Side-chain changes in a nanobody modelled against a DUF2507 protein

The nanobody covered a patch of β-sheet and an adjoining short helical segment on its target, a DUF2507 domain-containing protein from Bacillales. On this surface, lysines, arginines and glutamates lay among small polar residues and a few hydrophobic ones. All structures and outcomes below were computed rather than measured, and real binding may differ.

Target sequence: MSTTNTQNFPLFGYELIRDHVLSSVLGKNEEDILYWCGKELARKFPLYSMEEAVSFFQEAGWGELSIEKQSKDETFYTLTGDPEAMQFDKRCFRLESGFLAAQQEKISGFLTECYDEKKAKRGLVRFHVKWDLKDKL

Starting nanobody (VHH) sequence: QVQLVESGGGLVQPRGSLRLSCAASGFTSDIYAWSWYRQAPGKEREMVSTILVNRPYTNYSDSVKGRFTISRDNAKNTVYLHMNSLKPEDTAVYYCNAESNYDSPWGQGTQVTVSS

Predicted complex (target, then binder):
Amino acid sequence: MSTTNTQNFPLFGYELIRDHVLSSVLGKNEEDILYWCGKELARKFPLYSMEEAVSFFQEAGWGELSIEKQSKDETFYTLTGDPEAMQFDKRCFRLESGFLAAQQEKISGFLTECYDEKKAKRGLVRFHVKWDLKDKL
Amino acid sequence: QVQLVESGGGLVQPRGSLRLSCAASGFTSDIYAWSWYRQAPGKEREMVSTILVNRPYTNYSDSVKGRFTISRDNAKNTVYLHMNSLKPEDTAVYYCNAESNYDSPWGQGTQVTVSS
């Protein structure tokens, strides 16, 4: 979370754009297009390390991200936050998945994908970022 | 294999307290979250509380918020549920669940009965 200024933005306004306008416009293509959009955001806002994703998620209002396990070819994350702000039951988290995949790919140099699993009853989303050590960019 | 063993259930009077424990054995290094669920006769299993292993995040269902407290001891691979101000509606079999990267095992359950 930013330490210099916490600006109040109506949660409903964000929800209108993120969960209603985008869903209506993208329709059946929402998951695929948001994944691509997340990758585009990663290109515009490149990180130097995946640890920086924690701060980025807070600043973007995407929630509290934690790096849980890192291996040579995969990393697991958990995402939590205020349920009212996160909309775990409704929101498509492919945007965040694409962002994480593209950042990891740039940093590691290997072809990377990210999968999300919503654990809505528990109030969290699990991200699984996986890259193939044989598919160097 | 991960095995989970719940304990601490029993018969208690209304407004009483109980402390449930759940200990994991086997390959526990990938556990990232613990949950307590409960199932009353004729009802579906429902989430009671969740706690993350690597940071201080907890989540409670509205029905138990303010009365129940989840806690953990990572060194012992154990999760606890402190239940206060118990009501007859809390009567159920309580199950613990460990969420890991590749597996999500359940315990066999412990009965909590709050007599009216």

Residues are numbered sequentially along each chain, not by an antibody scheme. Every change was made in the binder, and each candidate was compared with the baseline, the best design up to that point.

1. R55H changed a CDR2 arginine that lay against the target's Glu64, Ser66 and Thr80, hydrogen-bonding to Thr80 and the Glu64 backbone. Predicted affinity held about level, and the change was not kept. His55 touched and hydrogen-bonded to Glu64, while the binder's Leu52 gained contact with the target's Thr78. The arginine's wider reach apparently offered little advantage.

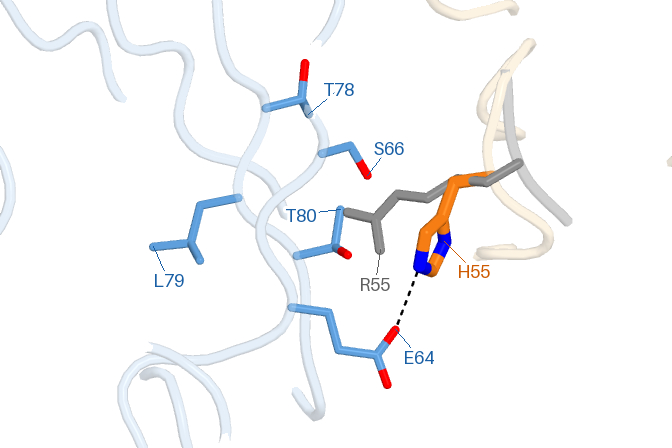
R55H beside the target's Glu64, Ser66, Thr78 and Thr80, with the old side chain gray, the new one orange and target residues blue. In every panel, a dashed line is a polar contact in that particular model; the text goes by what most predictions agree on, which may be fewer bonds.

2. E99L and Y102W were combined in CDR3. Glu99 had formed salt bridges with the target's Lys119 and Arg122, and Tyr102 had hydrogen-bonded to the target's Glu74 and rested on its Phe76. The candidate ranked lower and was dropped. It could not be placed reliably on the target. Loss of the negative charge was a plausible cause, although neither change was tested alone.

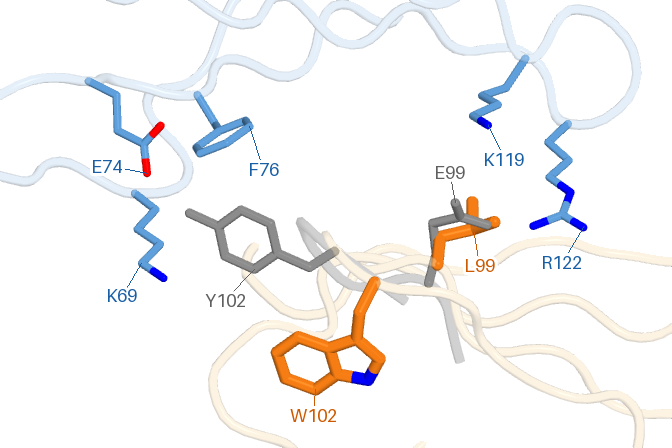
E99L and Y102W with the target's Glu74, Phe76, Lys119 and Arg122.

3. Y32W in CDR1 was paired with R55I. Tyr32 had lain against the target's Thr78 and Arg126, and Arg55 against its Glu64, Ser66 and Thr80. Predicted affinity rose sharply, and this candidate became the baseline. Trp32 spanned the target's Glu68, Lys119, Leu124 and Arg126, while Ile55 covered its Ser66, Glu68 and Thr78. The binder's Leu52 also met the target's Thr78 and Leu124, although Tyr102 in CDR3 lost its contacts. Better nonpolar packing across the sheet probably helped, but this comparison could not divide the credit.

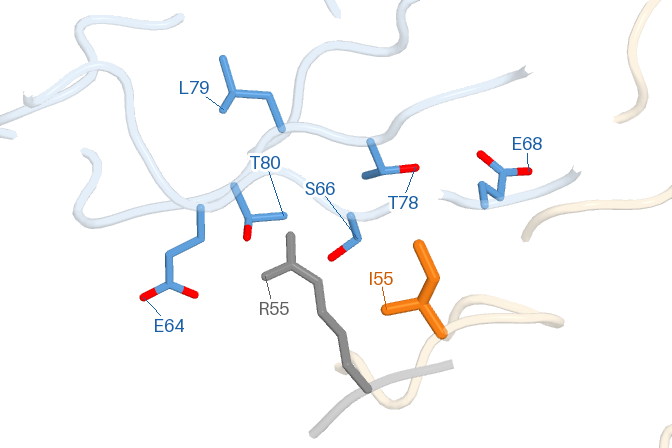
R55I with the target's Glu64, Ser66, Glu68, Thr78 and Thr80.

4. W32Y put tyrosine back where tryptophan had touched the target's Glu68, Lys119, Leu124 and Arg126. The change was predicted to be harmful, so Trp32 stayed. Tyr32 still reached Glu68 and Arg126, but not Lys119 or Leu124. This isolated a contribution from the larger ring, which probably covered the leucine and the hydrocarbon stem of the lysine.

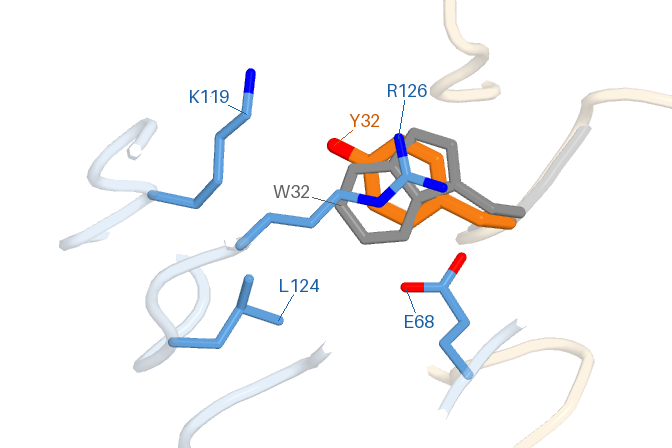
W32Y with the target's Glu68, Lys119, Leu124 and Arg126.

5. N97D placed an acid in CDR3 where asparagine had hydrogen-bonded to the target's Arg122. Predicted affinity fell steeply, and Asn97 was retained. No dependable model of the complex emerged. Although aspartate often pairs well with arginine, the binder's Glu99 already served that purpose, and another charge may have been costly to bury nearby.

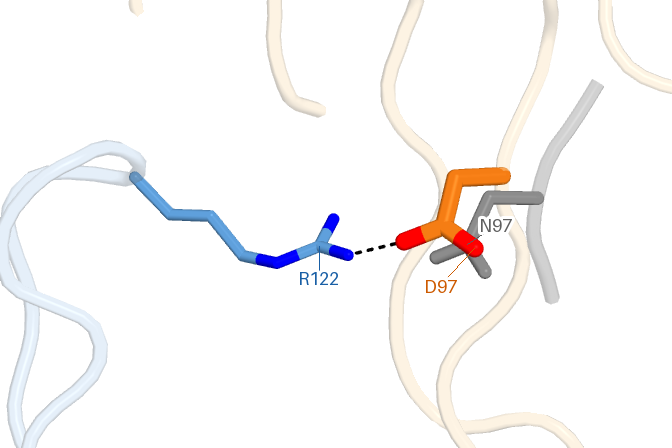
N97D with the target's Arg122.

6. S104T added a methyl group to a CDR3 serine that only grazed the target's Arg122. The change was predicted to be harmless, but brought no clear gain and was not adopted. Thr104 made the same glancing contact, suggesting a peripheral position with room for a small addition.

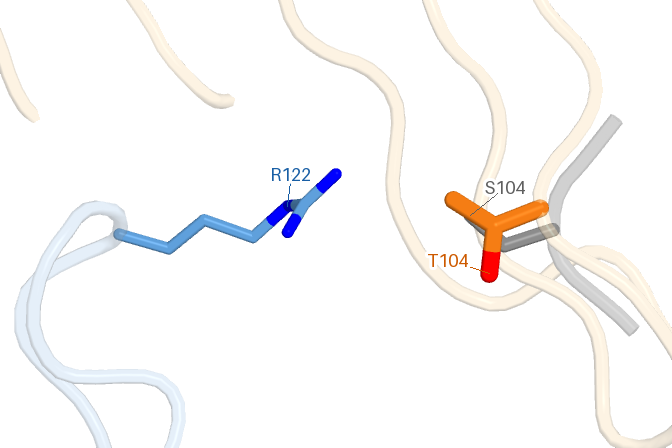
S104T with the target's Arg122.

7. W34M in CDR1 accompanied E99V. Trp34 had scarcely reached the target's Arg122, whereas Glu99 had formed salt bridges with it and with the target's Lys119. This candidate ranked lower and was set aside. Met34 made no lasting contact, and Val99 merely brushed the basic pair. The binder's Trp32 also left the target's Glu68, and its Tyr57 lost hydrogen bonds to the target backbone. The missing salt bridges were a likely cause, though replacing Trp34 might also have disturbed the nanobody's core.

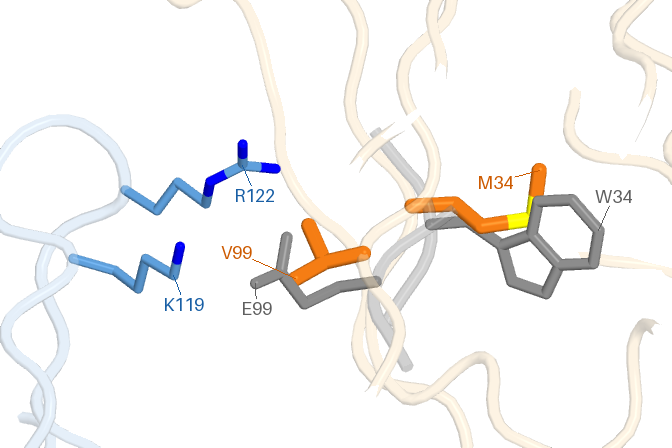
E99V and W34M with the target's Lys119 and Arg122.

8. L52Q and I55L altered CDR2, where Leu52 had rested on the target's Thr78 and Leu124, and Ile55 on its Ser66, Glu68 and Thr78. Together they were predicted to be very harmful, and neither was kept. The binding geometry became uncertain. Either a polar amide at position 52 or different branching at position 55 could have spoiled the fit against the sheet.

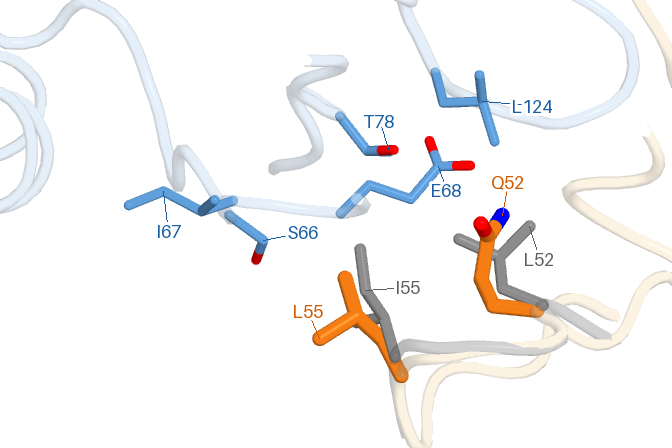
I55L and L52Q, overlaid on the baseline's pose, with the target's Ser66, Glu68, Thr78 and Leu124.

9. Y57W enlarged a CDR2 residue that sat on the target's Thr80 and hydrogen-bonded to the backbone of its Arg122 and Gly123. The candidate ranked far higher and became the baseline. Trp57 gave up those bonds, kept Thr80 and reached the target's Leu124, which the binder's Leu52 no longer touched. Broad aromatic cover apparently suited this spot better than the tyrosine's hydrogen bonds.

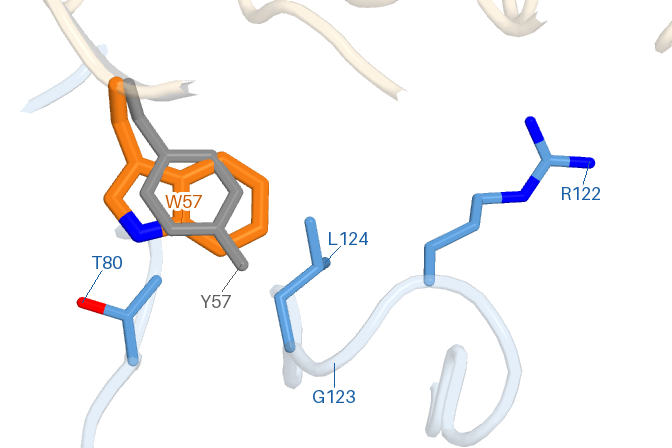
Y57W with the target's Thr80, Arg122, Gly123 and Leu124.

10. L52Y and I55T replaced the leucine touching the target's Thr78 and the isoleucine touching its Ser66 and Glu68. A large fall in predicted affinity left the baseline in place. The resulting complex was too uncertain for contacts to be assigned. Tyrosine may have crowded the interface, or threonine may have offered too little nonpolar surface.

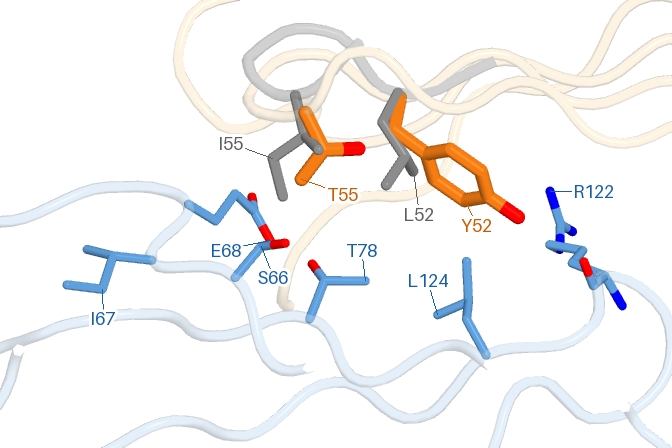
L52Y and I55T, overlaid on the baseline's pose, with the target's Ser66, Glu68, Thr78, Arg122 and Leu124.

11. L52T shortened the side chain resting on the target's Thr78. The ranking was essentially unchanged, and Leu52 was kept. Thr52 only skimmed the target's Leu124, but the binder's Ile55 and Trp57 gained contact with the target's Thr78 and Gly123, respectively. These neighbours seemed able to compensate for a smaller residue.

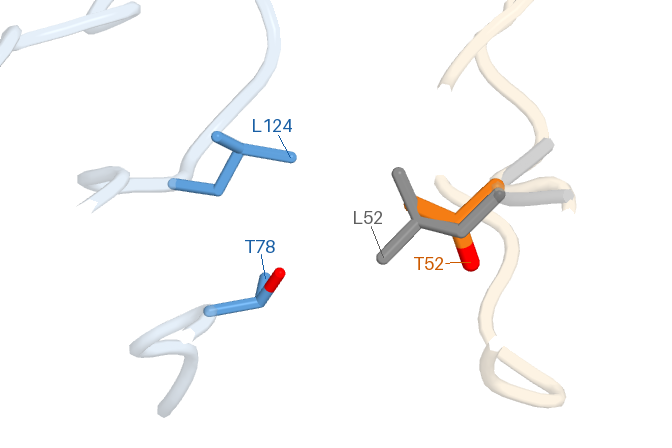
L52T with the target's Thr78 and Leu124.

12. W32Y was tried again, now alongside Trp57, with Trp32 still spanning the target's Glu68, Lys119, Leu124 and Arg126. Predicted affinity fell, and the tryptophan remained. Tyr32 again missed Lys119 and Leu124. Elsewhere, the binder's Asn54 left Glu68, while its Met47 and Trp57 met the target's Lys121 and Gly123, respectively. The tryptophan in CDR2 evidently could not stand in for the one in CDR1.

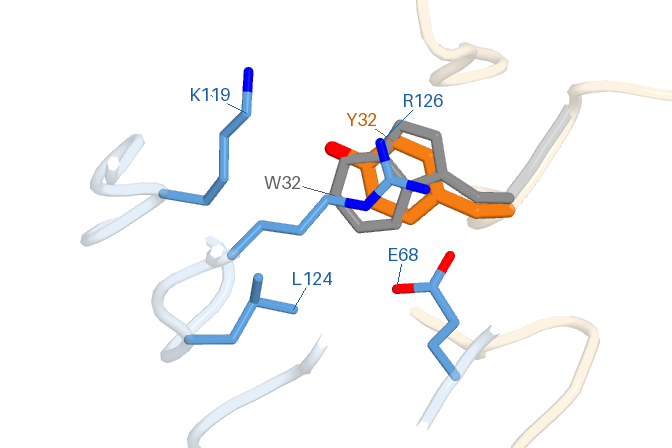
W32Y among the target's Glu68, Lys119, Leu124 and Arg126.

13. N97S substituted a shorter polar residue for the asparagine hydrogen-bonded to the target's Arg122. The candidate ranked lower and was discarded. Ser97 had no persistent partner on the target, although the binder's Ile55 gained contact with the target's Thr78. Taken with N97D, this suggested that both the reach and the neutrality of asparagine mattered.

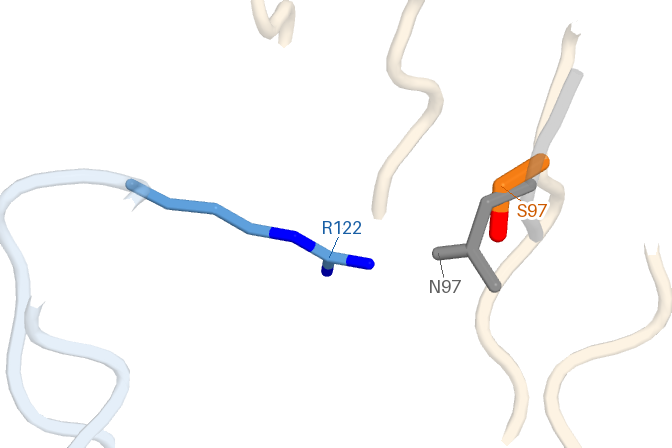
N97S with the target's Arg122.

14. E99G and N101L were made together in CDR3. Glu99 had paired with the target's Lys119 and Arg122, while Asn101 had touched the target's Phe76 and hydrogen-bonded to its Arg126. The combination was predicted to be strongly harmful and was not carried forward. Gly99 hardly met Arg122, and Leu101 found no stable contact. Losing polar partners for the basic residues probably explained the fall, perhaps along with added flexibility from glycine.

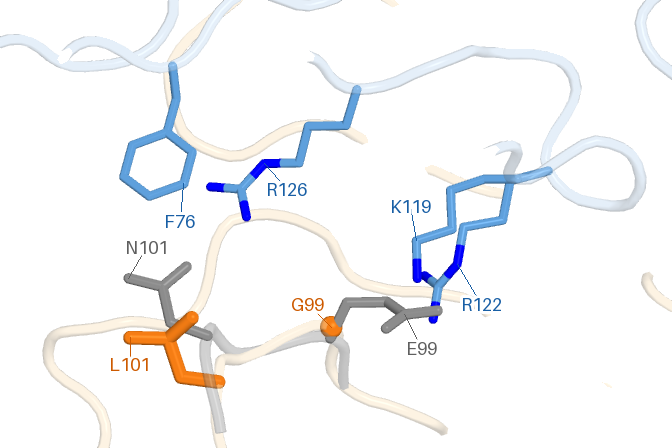
E99G and N101L with the target's Phe76, Lys119, Arg122 and Arg126.

15. A33L lengthened a CDR1 alanine that had made no consistent contact with the target. The change was predicted to be helpful and entered the baseline. Leu33 lay against the target's Arg122 and Leu124, while the binder's Met47 met Arg122 and its Ile55 met the target's Thr78. Leucine probably filled space beside the arginine's stem, outweighing any repulsion as the binder's Glu99 neared the target's Glu117.

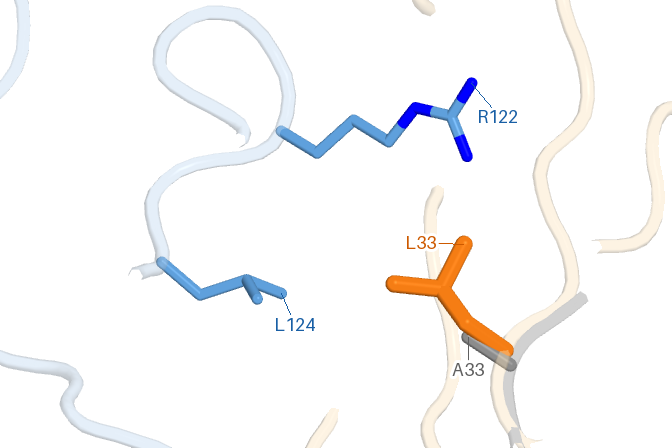
A33L with the target's Arg122 and Leu124.

16. I55S was combined with W57Y. Ile55 had covered the target's Ser66, Glu68 and Thr78, and Trp57 its Thr80, Gly123 and Leu124. The candidate ranked far lower, so the baseline stood. Ser55 kept only a faint contact with Ser66. Tyr57 stayed on Thr80 and restored the hydrogen bonds to the target backbone, but missed Leu124. Reduced packing was the likely cause, and candidate 9 suggested that losing the tryptophan could explain much of it.

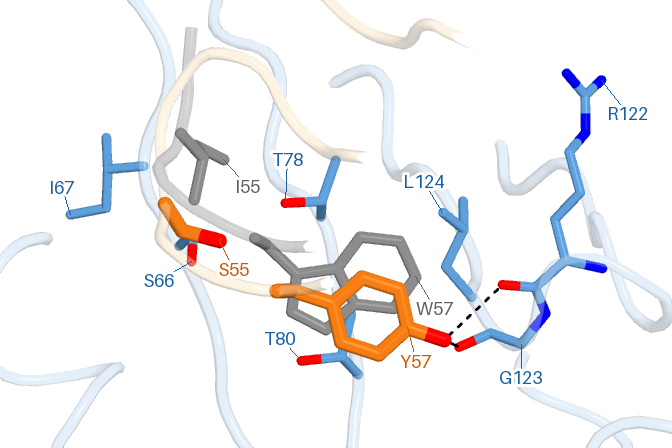
W57Y and I55S with the target's Ser66, Thr78, Thr80, Arg122, Gly123 and Leu124.

17. S35K introduced lysine in CDR1 where serine had touched and hydrogen-bonded to the target's Arg122. Predicted affinity fell greatly, and Ser35 was retained. No reliable bound arrangement was found. A long, positive side chain probably both crowded and repelled the arginine.

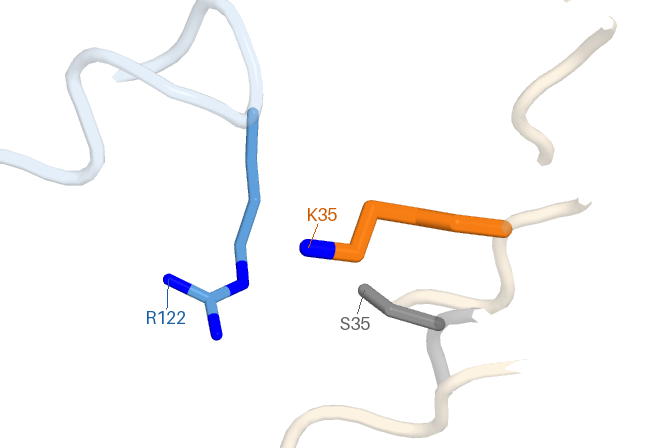
S35K with the target's Arg122.

The best design overall was candidate 15, which carried Y32W, A33L, R55I and Y57W. It ranked far higher than the starting nanobody, and its interface was predicted with confidence.

Final sequence: QVQLVESGGGLVQPRGSLRLSCAASGFTSDIWLWSWYRQAPGKEREMVSTILVNIPWTNYSDSVKGRFTISRDNAKNTVYLHMNSLKPEDTAVYYCNAESNYDSPWGQGTQVTVSS

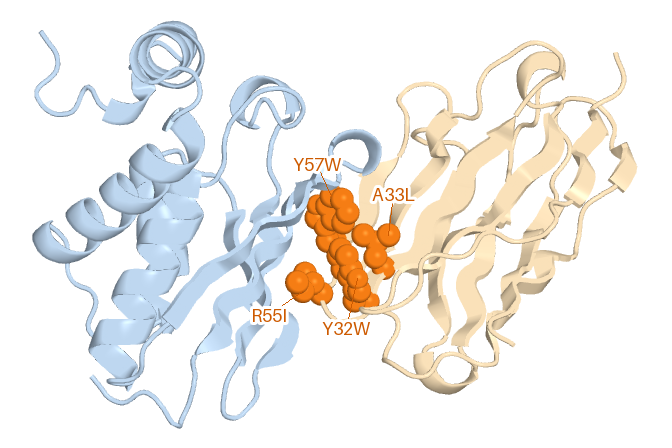
The whole final complex, with the target pale blue, the binder pale orange and the side chains changed by Y32W, A33L, R55I and Y57W as orange spheres.

The predictions favored a binder that surrounded the target's Arg122 with close-fitting polar partners: a small serine at binder position 35, a neutral asparagine at 97 and a glutamate at 99 that also paired with the target's Lys119. The evidence for Glu99 came only from double changes. The binder's Tyr37 and Asn59 also hydrogen-bonded to Arg122, but were never varied.

Across the sheet, the predictions favored broad nonpolar cover: tryptophans at binder positions 32 and 57 and leucine at 33, all converging on the target's Leu124. Isoleucine at 55, over the target's Ser66, Glu68 and Thr78, appeared to suit as well, though its effect was never isolated. Threonine was tolerated at 52 and 104. The changes to avoid, as modelled, were new charges at 35 or 97, a shorter residue at 97, tyrosine in place of either tryptophan, and combinations that removed Glu99 or Ile55.